# Reading the interface of a minibinder against a bacterial DUF35 protein

The starting design is a 78-residue helical minibinder, modelled with its second and fourth helices lying against the β-strands of a bacterial DUF35 domain-containing protein.

Starting design: SNIYRRAIETIRAHADADPAAARQAVAFVEVFAEIPLDSAEFERLMEEAIAEPDPRRSLDAFVHAIRYFFYEWQRRSQ

Target: MTSTISTPRTTDATGTRSRRPVPTPTPDTEFYWTEAAAGRLVVRRCLDCDVAYFYPRDFCPECLSTNVDWLPCSGRATLHTFVIEHRPGPGYEDDLPYVVAVVDLEEGPRMMTNIVGIEPDPDLLDLDMPLTVVFERRGEIAVPMFEPATGAAR

This is the structural model for those sequences.
Amino acid sequence: MTSTISTPRTTDATGTRSRRPVPTPTPDTEFYWTEAAAGRLVVRRCLDCDVAYFYPRDFCPECLSTNVDWLPCSGRATLHTFVIEHRPGPGYEDDLPYVVAVVDLEEGPRMMTNIVGIEPDPDLLDLDMPLTVVFERRGEIAVPMFEPATGAAR
Amino acid sequence: SNIYRRAIETIRAHADADPAAARQAVAFVEVFAEIPLDSAEFERLMEEAIAEPDPRRSLDAFVHAIRYFFYEWQRRSQ
């Protein structure tokens, strides 16, 4: 149930209001977003072949089994690669530049996300640097993003 | 067609032009293969990058498609 009194306000990890798009949960992603709003990151896991995978869906991408569940994540990751986006898209006009990244979750899956909590400067973003999840609030939804892990980024 | 496999093969064939950009592009394309994004424009950008004969221009086209994918995916709720 979406509150009808909600103004589209979000609070990022820095407390700054964001005009970024607010995700719309689907049946396949509903639990992911419910957990994110509670400050928890989850991925999917196949119980037949033991693969963990990022994008929520009701079947394993490796073996097509429907015997899949949710796997709680520690929130720890490492930076695999990134691009820095300098061109505005709708909703990002006030947040440029920003970092689009692929991170390696401790649990195995790679995840596409944003890096926050550090200046978006390629000289400050080291491959394999340790990261931890933070949740950027966008109304009643929270978006998992990653920041340098305490004591590693400095 | 298996656009993601073809993209990875093309990126790797052009890697000598910019090995770092090639590694970056492969990493993003591998993640894209796991995310359902039904976007004709993204497919067009990927096909243009695959078809580009100049190695540097091809890698640049893949990076452009990568930025487009993230922008479109964020708009659609993930």

From helix 2, the binder's Phe28, Val31 and Phe32 meet a hydrophobic patch that includes target Val83, Val100, Val102 and Met112. Helix 4 brings Phe69, Phe70 and Trp73 to the same region. Binder Gln24 and Arg67 hydrogen-bond to the target's backbone, while the loop after helix 2 rests on target Tyr55.

All structures and effects on binding here are computed, reflecting a prediction model's judgment of the interface rather than a measurement. Each mutant is built on and compared with the baseline, meaning the best design so far.

## Helix 2 and the stretch that follows it

I35W puts tryptophan in place of a binder loop isoleucine that leans on target Tyr55. The modelled interface deteriorates. Trp35 reaches target Phe54 as well as Tyr55, but binder Arg67 loses its hydrogen bond to the backbone of target Ile84. Making room for the indole may disturb the fit elsewhere.

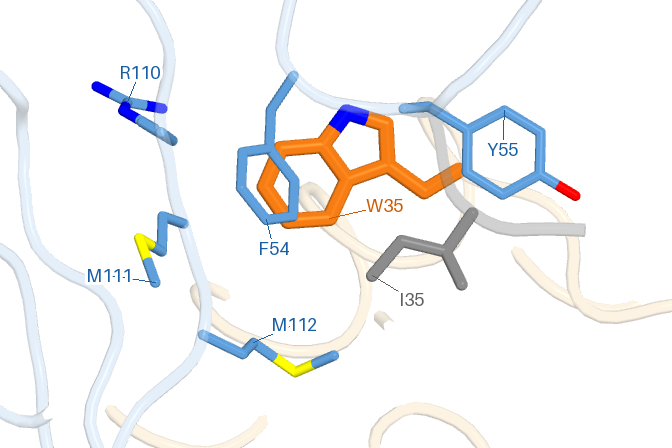
I35W beside target Phe54, Tyr55 and Met112, with the old side chain in gray, the new one in orange and target residues in blue. The close-ups each come from a single predicted structure, whose polar contacts are dashed; only those that persist from model to model count as bonds in the text.

F28L shrinks the binder ring that spreads across target Thr81, Phe82, Val83, Val100, Ala101, Val102 and Met112. This mutant scores below the baseline. Leucine no longer reaches Val100, Ala101 or Met112, and binder Gln24 trades its bond to target Phe82 for one to Thr81. Leucine is hydrophobic too, but probably too small to cover this surface.

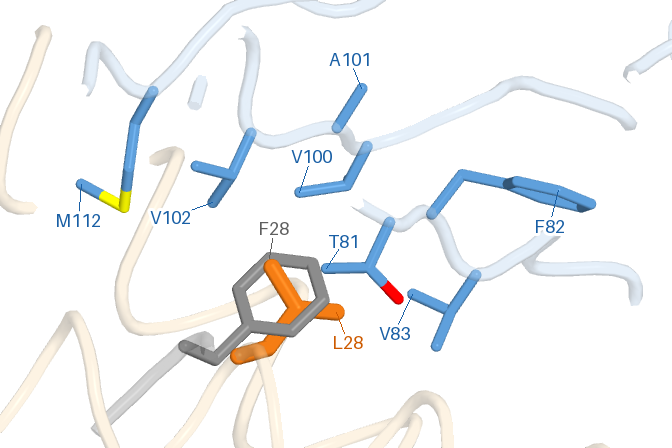
F28L among target Thr81 to Val83, Val100 to Val102, and Met112.

F28Y adds a hydroxyl to that same ring amid the target's valines. It is predicted to impair binding severely. The model cannot place this binder reliably, so there are no new contacts to interpret. A plausible cause is that the hydroxyl would be buried with neither room nor a hydrogen-bond partner. With the leucine result, this suggests that both size and nonpolar character matter here.

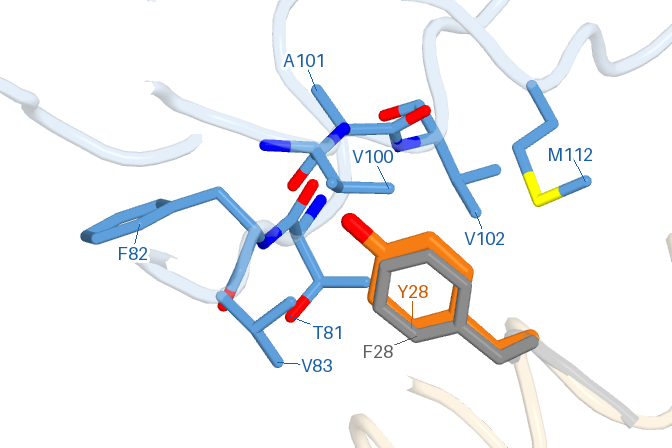
F28Y overlaid on the baseline pose, near target Val83, Val100, Val102 and Met112.

F42W enlarges a residue in binder helix 3 that has no consistent contact with the target. The mutant is expected to be a weaker binder. Trp42 also stays off the target, and binder Gln74 gains a hydrogen bond to target Asn114, so the contacts do not explain the decline.

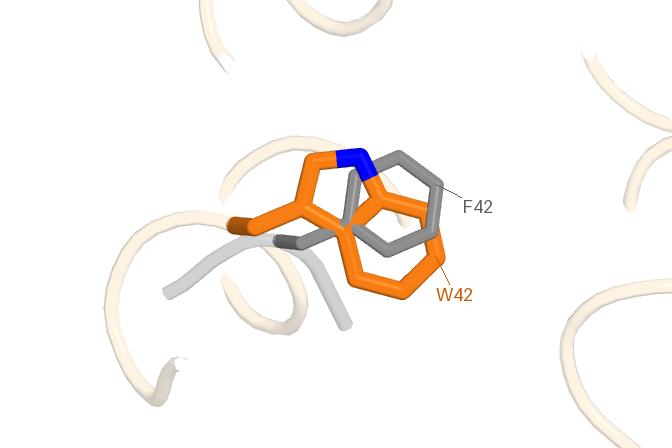
F42W in the binder, with no target residue near enough to show.

## Around the hydrophobic patch

Y71R swaps a helix 4 tyrosine, which lies against target Pro90, for arginine. It scores level with the baseline and is not kept. Arg71 forms a salt bridge with target Glu85, and binder Gln74 bonds to target Asn114. These polar gains may simply offset the lost contact between ring and proline.

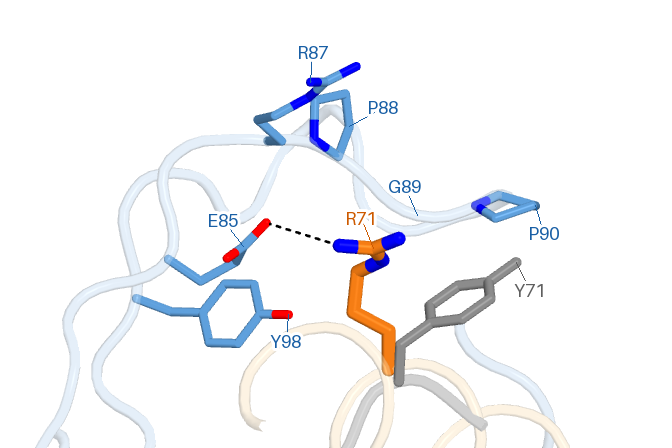
Y71R near target Glu85, Tyr98 and the loop from Arg87 to Pro90.

I35R brings a positive charge to the binder position resting on target Tyr55. The mutation is predicted to destabilize the complex substantially. Arg35 still touches Tyr55 but lies close to target Arg57, making repulsion a likely cause. Binder Pro36 also leaves Tyr55, Gln24 leaves target Val83, and Arg67 loses its bond to the target backbone. Both larger replacements for Ile35 fare worse, so bulk may contribute too.

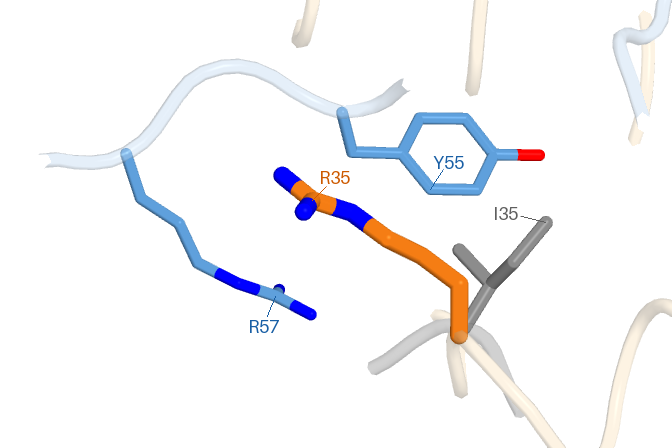
I35R beside target Tyr55 and Arg57, with the old binder superimposed on the new pose.

F32Y adds a hydroxyl to the helix 2 ring that contacts target Met112. Predicted binding is essentially unchanged, and the baseline stays. Tyr32 holds on to Met112, although binder Phe28, Phe70 and Trp73 lose touch with target Met112, Asn114 and Phe54, respectively. Position 32 presumably has more room for a hydroxyl than position 28.

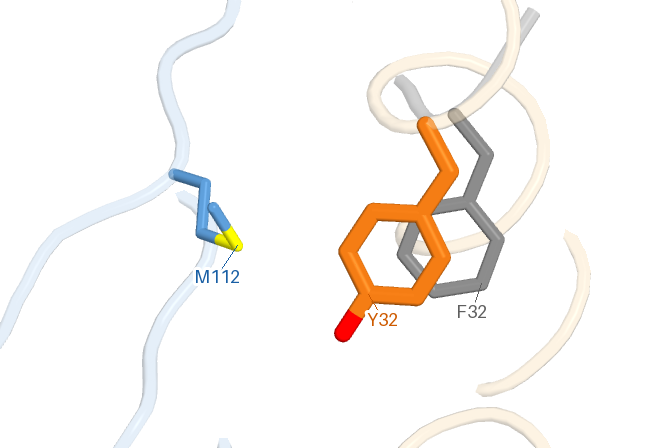
F32Y next to target Met112.

## Across the target's strands

F70L replaces the helix 4 ring that touches target Tyr98, Val100, Met112, Thr113 and Asn114. The modelled interface improves, and this mutant becomes the baseline. The binder shifts, seating Leu70 against target Val83, Val100 and Met112. Binder Trp73 gains target Val100 and Thr113, and Gln74 meets target Tyr92. In exchange, binder Phe28 gives up Val100 and Ala101, and Gln24 gives up Val83. The smaller side chain may let helix 4 settle more comfortably on the sheet.

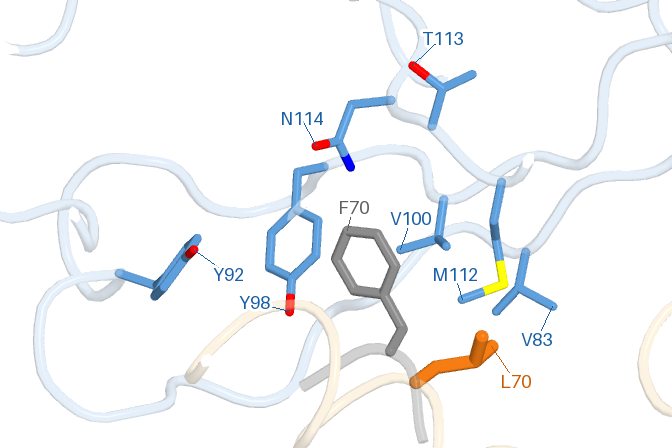
F70L with target Val83, Tyr92, Tyr98, Val100 and Met112 to Asn114.

Q24R lengthens and charges the binder residue that hydrogen-bonds to the backbone of target Phe82. The prediction hardly moves, so glutamine stays. Arg24 only grazes target Thr81, Phe82 and Val83, and the contacts do not show why losing the bond costs so little.

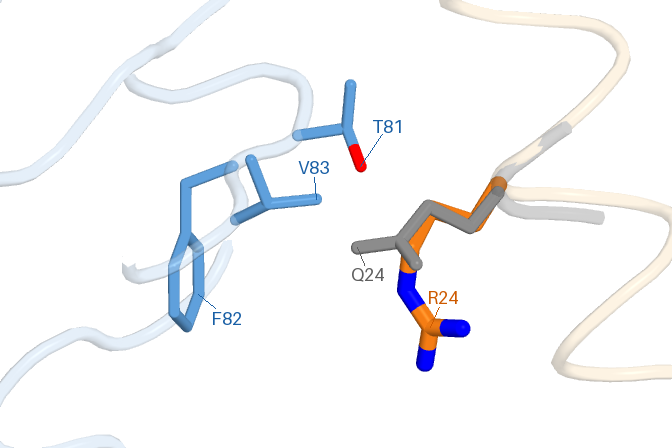
Q24R in the Leu70 design, beside target Thr81, Phe82 and Val83.

L70V shortens the binder leucine now lying on target Val83, Val100 and Met112. It is predicted to stabilize the complex and is carried forward. Val70 retains Val83 and Val100, binder Phe28 regains Val100, and binder Arg23 forms a hydrogen bond to the backbone of target His80. From phenylalanine through leucine to valine, position 70 touches less of the target while the design ranks higher. The likely explanation is that a compact side chain lets both helices fit at once.

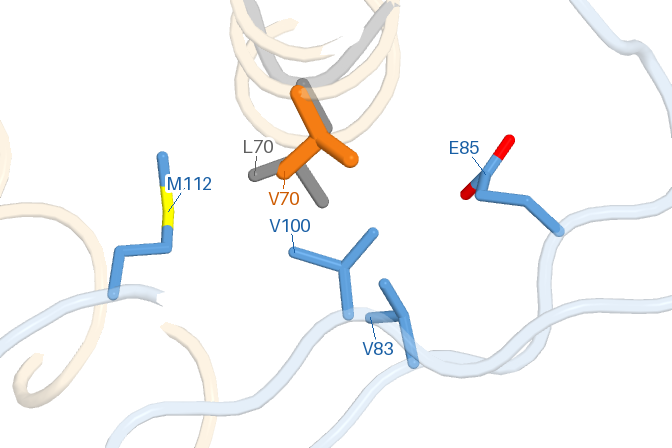
L70V near target Val83, Glu85, Val100 and Met112.

## The strand edge and nearby loops

Q24R, now made on the Val70 baseline, again replaces the glutamine bonded to the backbone of target Phe82. Here it is predicted to impair binding. Arg24 merely brushes target Thr81, binder Arg23 loses its bond to His80, and Phe28 comes away from target Val100. The latter two contacts arrived with valine, so this fit may depend more on Gln24 than the Leu70 fit does. A mutation that is neutral in one background need not be neutral in another.

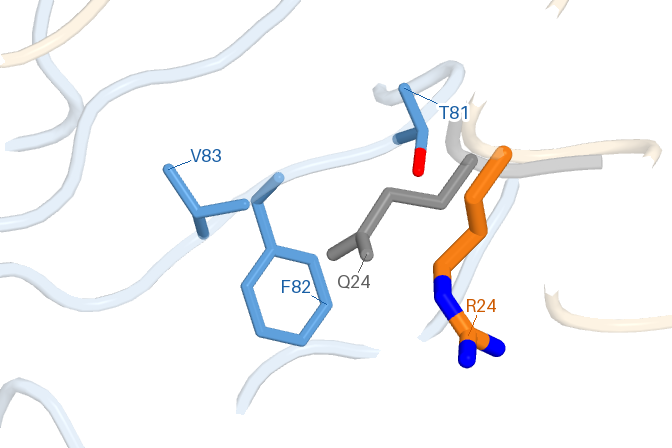
Q24R in the Val70 design, beside target Thr81, Phe82 and Val83.

R67A removes the binder side chain that bonds to the backbone of target Ile84 and forms a salt bridge with Glu85. The mutant scores about the same as the baseline and is not adopted. Ala67 touches Glu85 in a shifted pose, where binder Gln24 bonds to target Thr81 and rests against Phe82 instead of bonding to it. The links from binder Arg23 to target His80 and from binder Glu30 to target Arg110 disappear. The rearrangement may compensate, which suggests that Arg67 is less essential than it looks.

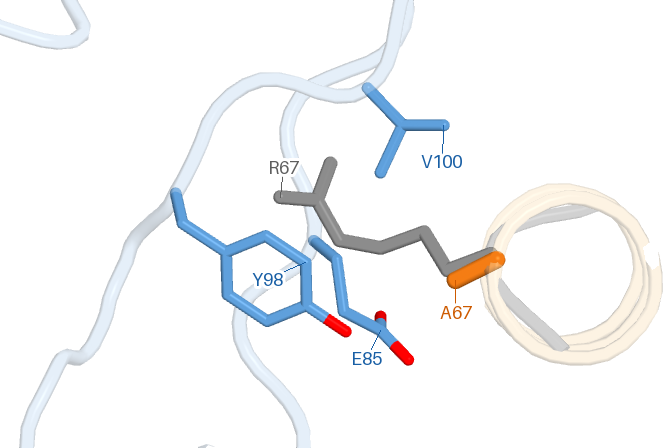
R67A near target Glu85, Tyr98 and Val100, with the old binder superimposed on the new pose.

A25L enlarges a helix 2 alanine that makes no lasting target contact. The modelled interface deteriorates sharply. Leu25 reaches target Val83, but the binder moves. Its Gln24 switches from target Phe82 to Thr81 and Leu127, while its Arg23 and Glu30 lose their partners. Similar losses are tolerated in R67A, so the likelier culprit is leucine's bulk wedged between helix and strand.

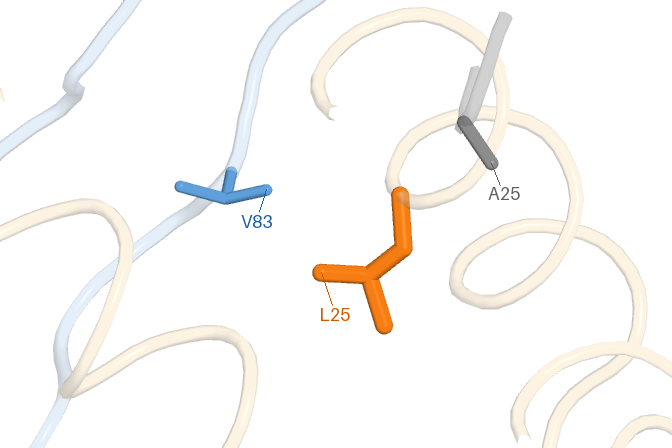
A25L next to target Val83.

Y71F takes the hydroxyl off binder Tyr71, which in this baseline lies against target Gly89. Predicted binding holds steady, and tyrosine is retained. Phe71 touches Gly89 and also target Arg87. Together with the arginine result, this suggests a permissive position where the hydroxyl contributes little.

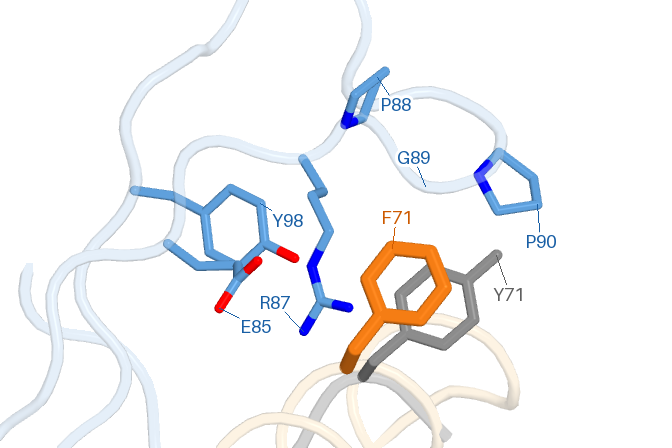
Y71F beside target Glu85, Tyr98 and the loop from Arg87 to Pro90.

A27L extends a binder alanine that just skims target His80, Thr81 and Val102. A weaker binder is expected. Leu27 makes fuller contact with His80 and Thr81, and binder Gln24 gains a bond to Thr81. However, binder Arg23 loses its bond to His80, and Phe28 loses target Val100 and Met112. The added bulk at the edge seems to lift helix 2 away from the central patch.

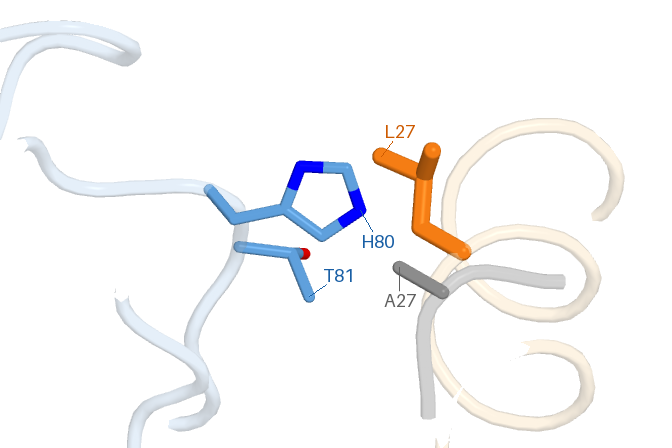
A27L beside target His80 and Thr81.

P36F substitutes phenylalanine for the binder loop proline that sits on target Tyr55. The mutant scores on a par with the baseline, which stands. Phe36 finds no stable partner on the target. Elsewhere, binder Arg23 gains contact with target Leu127 and a salt bridge to Asp128, Ala27 meets target Val102, and Phe69 leaves target Met112. These gains and losses may roughly cancel.

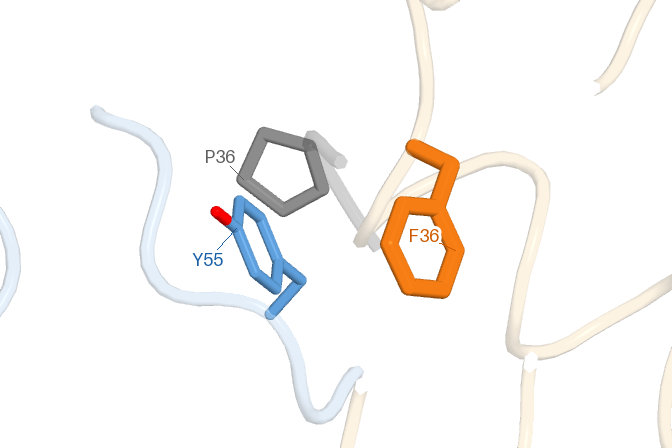
P36F near target Tyr55.

## The interface as a whole

The best design in the series differs from the start only by F70V, reached by way of leucine. It scores far above the starting design, and its interface is predicted with confidence.

Final design: SNIYRRAIETIRAHADADPAAARQAVAFVEVFAEIPLDSAEFERLMEEAIAEPDPRRSLDAFVHAIRYFVYEWQRRSQ

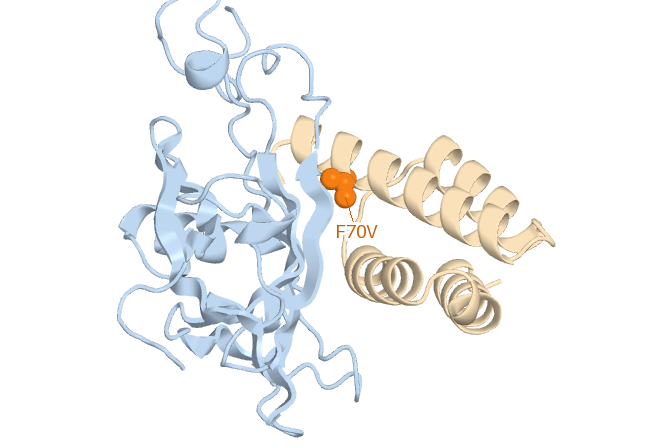
The final complex, with the target in pale blue, the binder in pale orange and the side chain changed by F70V as orange spheres.

The predictions favor a binder that covers target Val83, Val100, Val102 and Met112 with closely fitted nonpolar side chains. Among the residues tried, that means phenylalanine at binder position 28 and a compact valine at 70. Binder Val31, Phe32, Phe69 and Trp73 complete the modelled patch, though of these only position 32 is varied, and it accepts tyrosine.

Around that center, the predictions favor isoleucine at binder position 35 against target Tyr55, glutamine at 24 to bond with the backbone of target Phe82, and small residues at 25 and 27. Binder positions 36, 67 and 71 tolerate the substitutions tried.

The changes to avoid most are a hydroxyl on the ring at 28, a positive charge at 35 beside target Arg57, and bulk at 25. Leucine at 27 or 28 and tryptophan at 35 or 42 are also predicted to weaken binding. On this target, an extra contact at the rim appears to be worth less than letting both helices sit well on the sheet.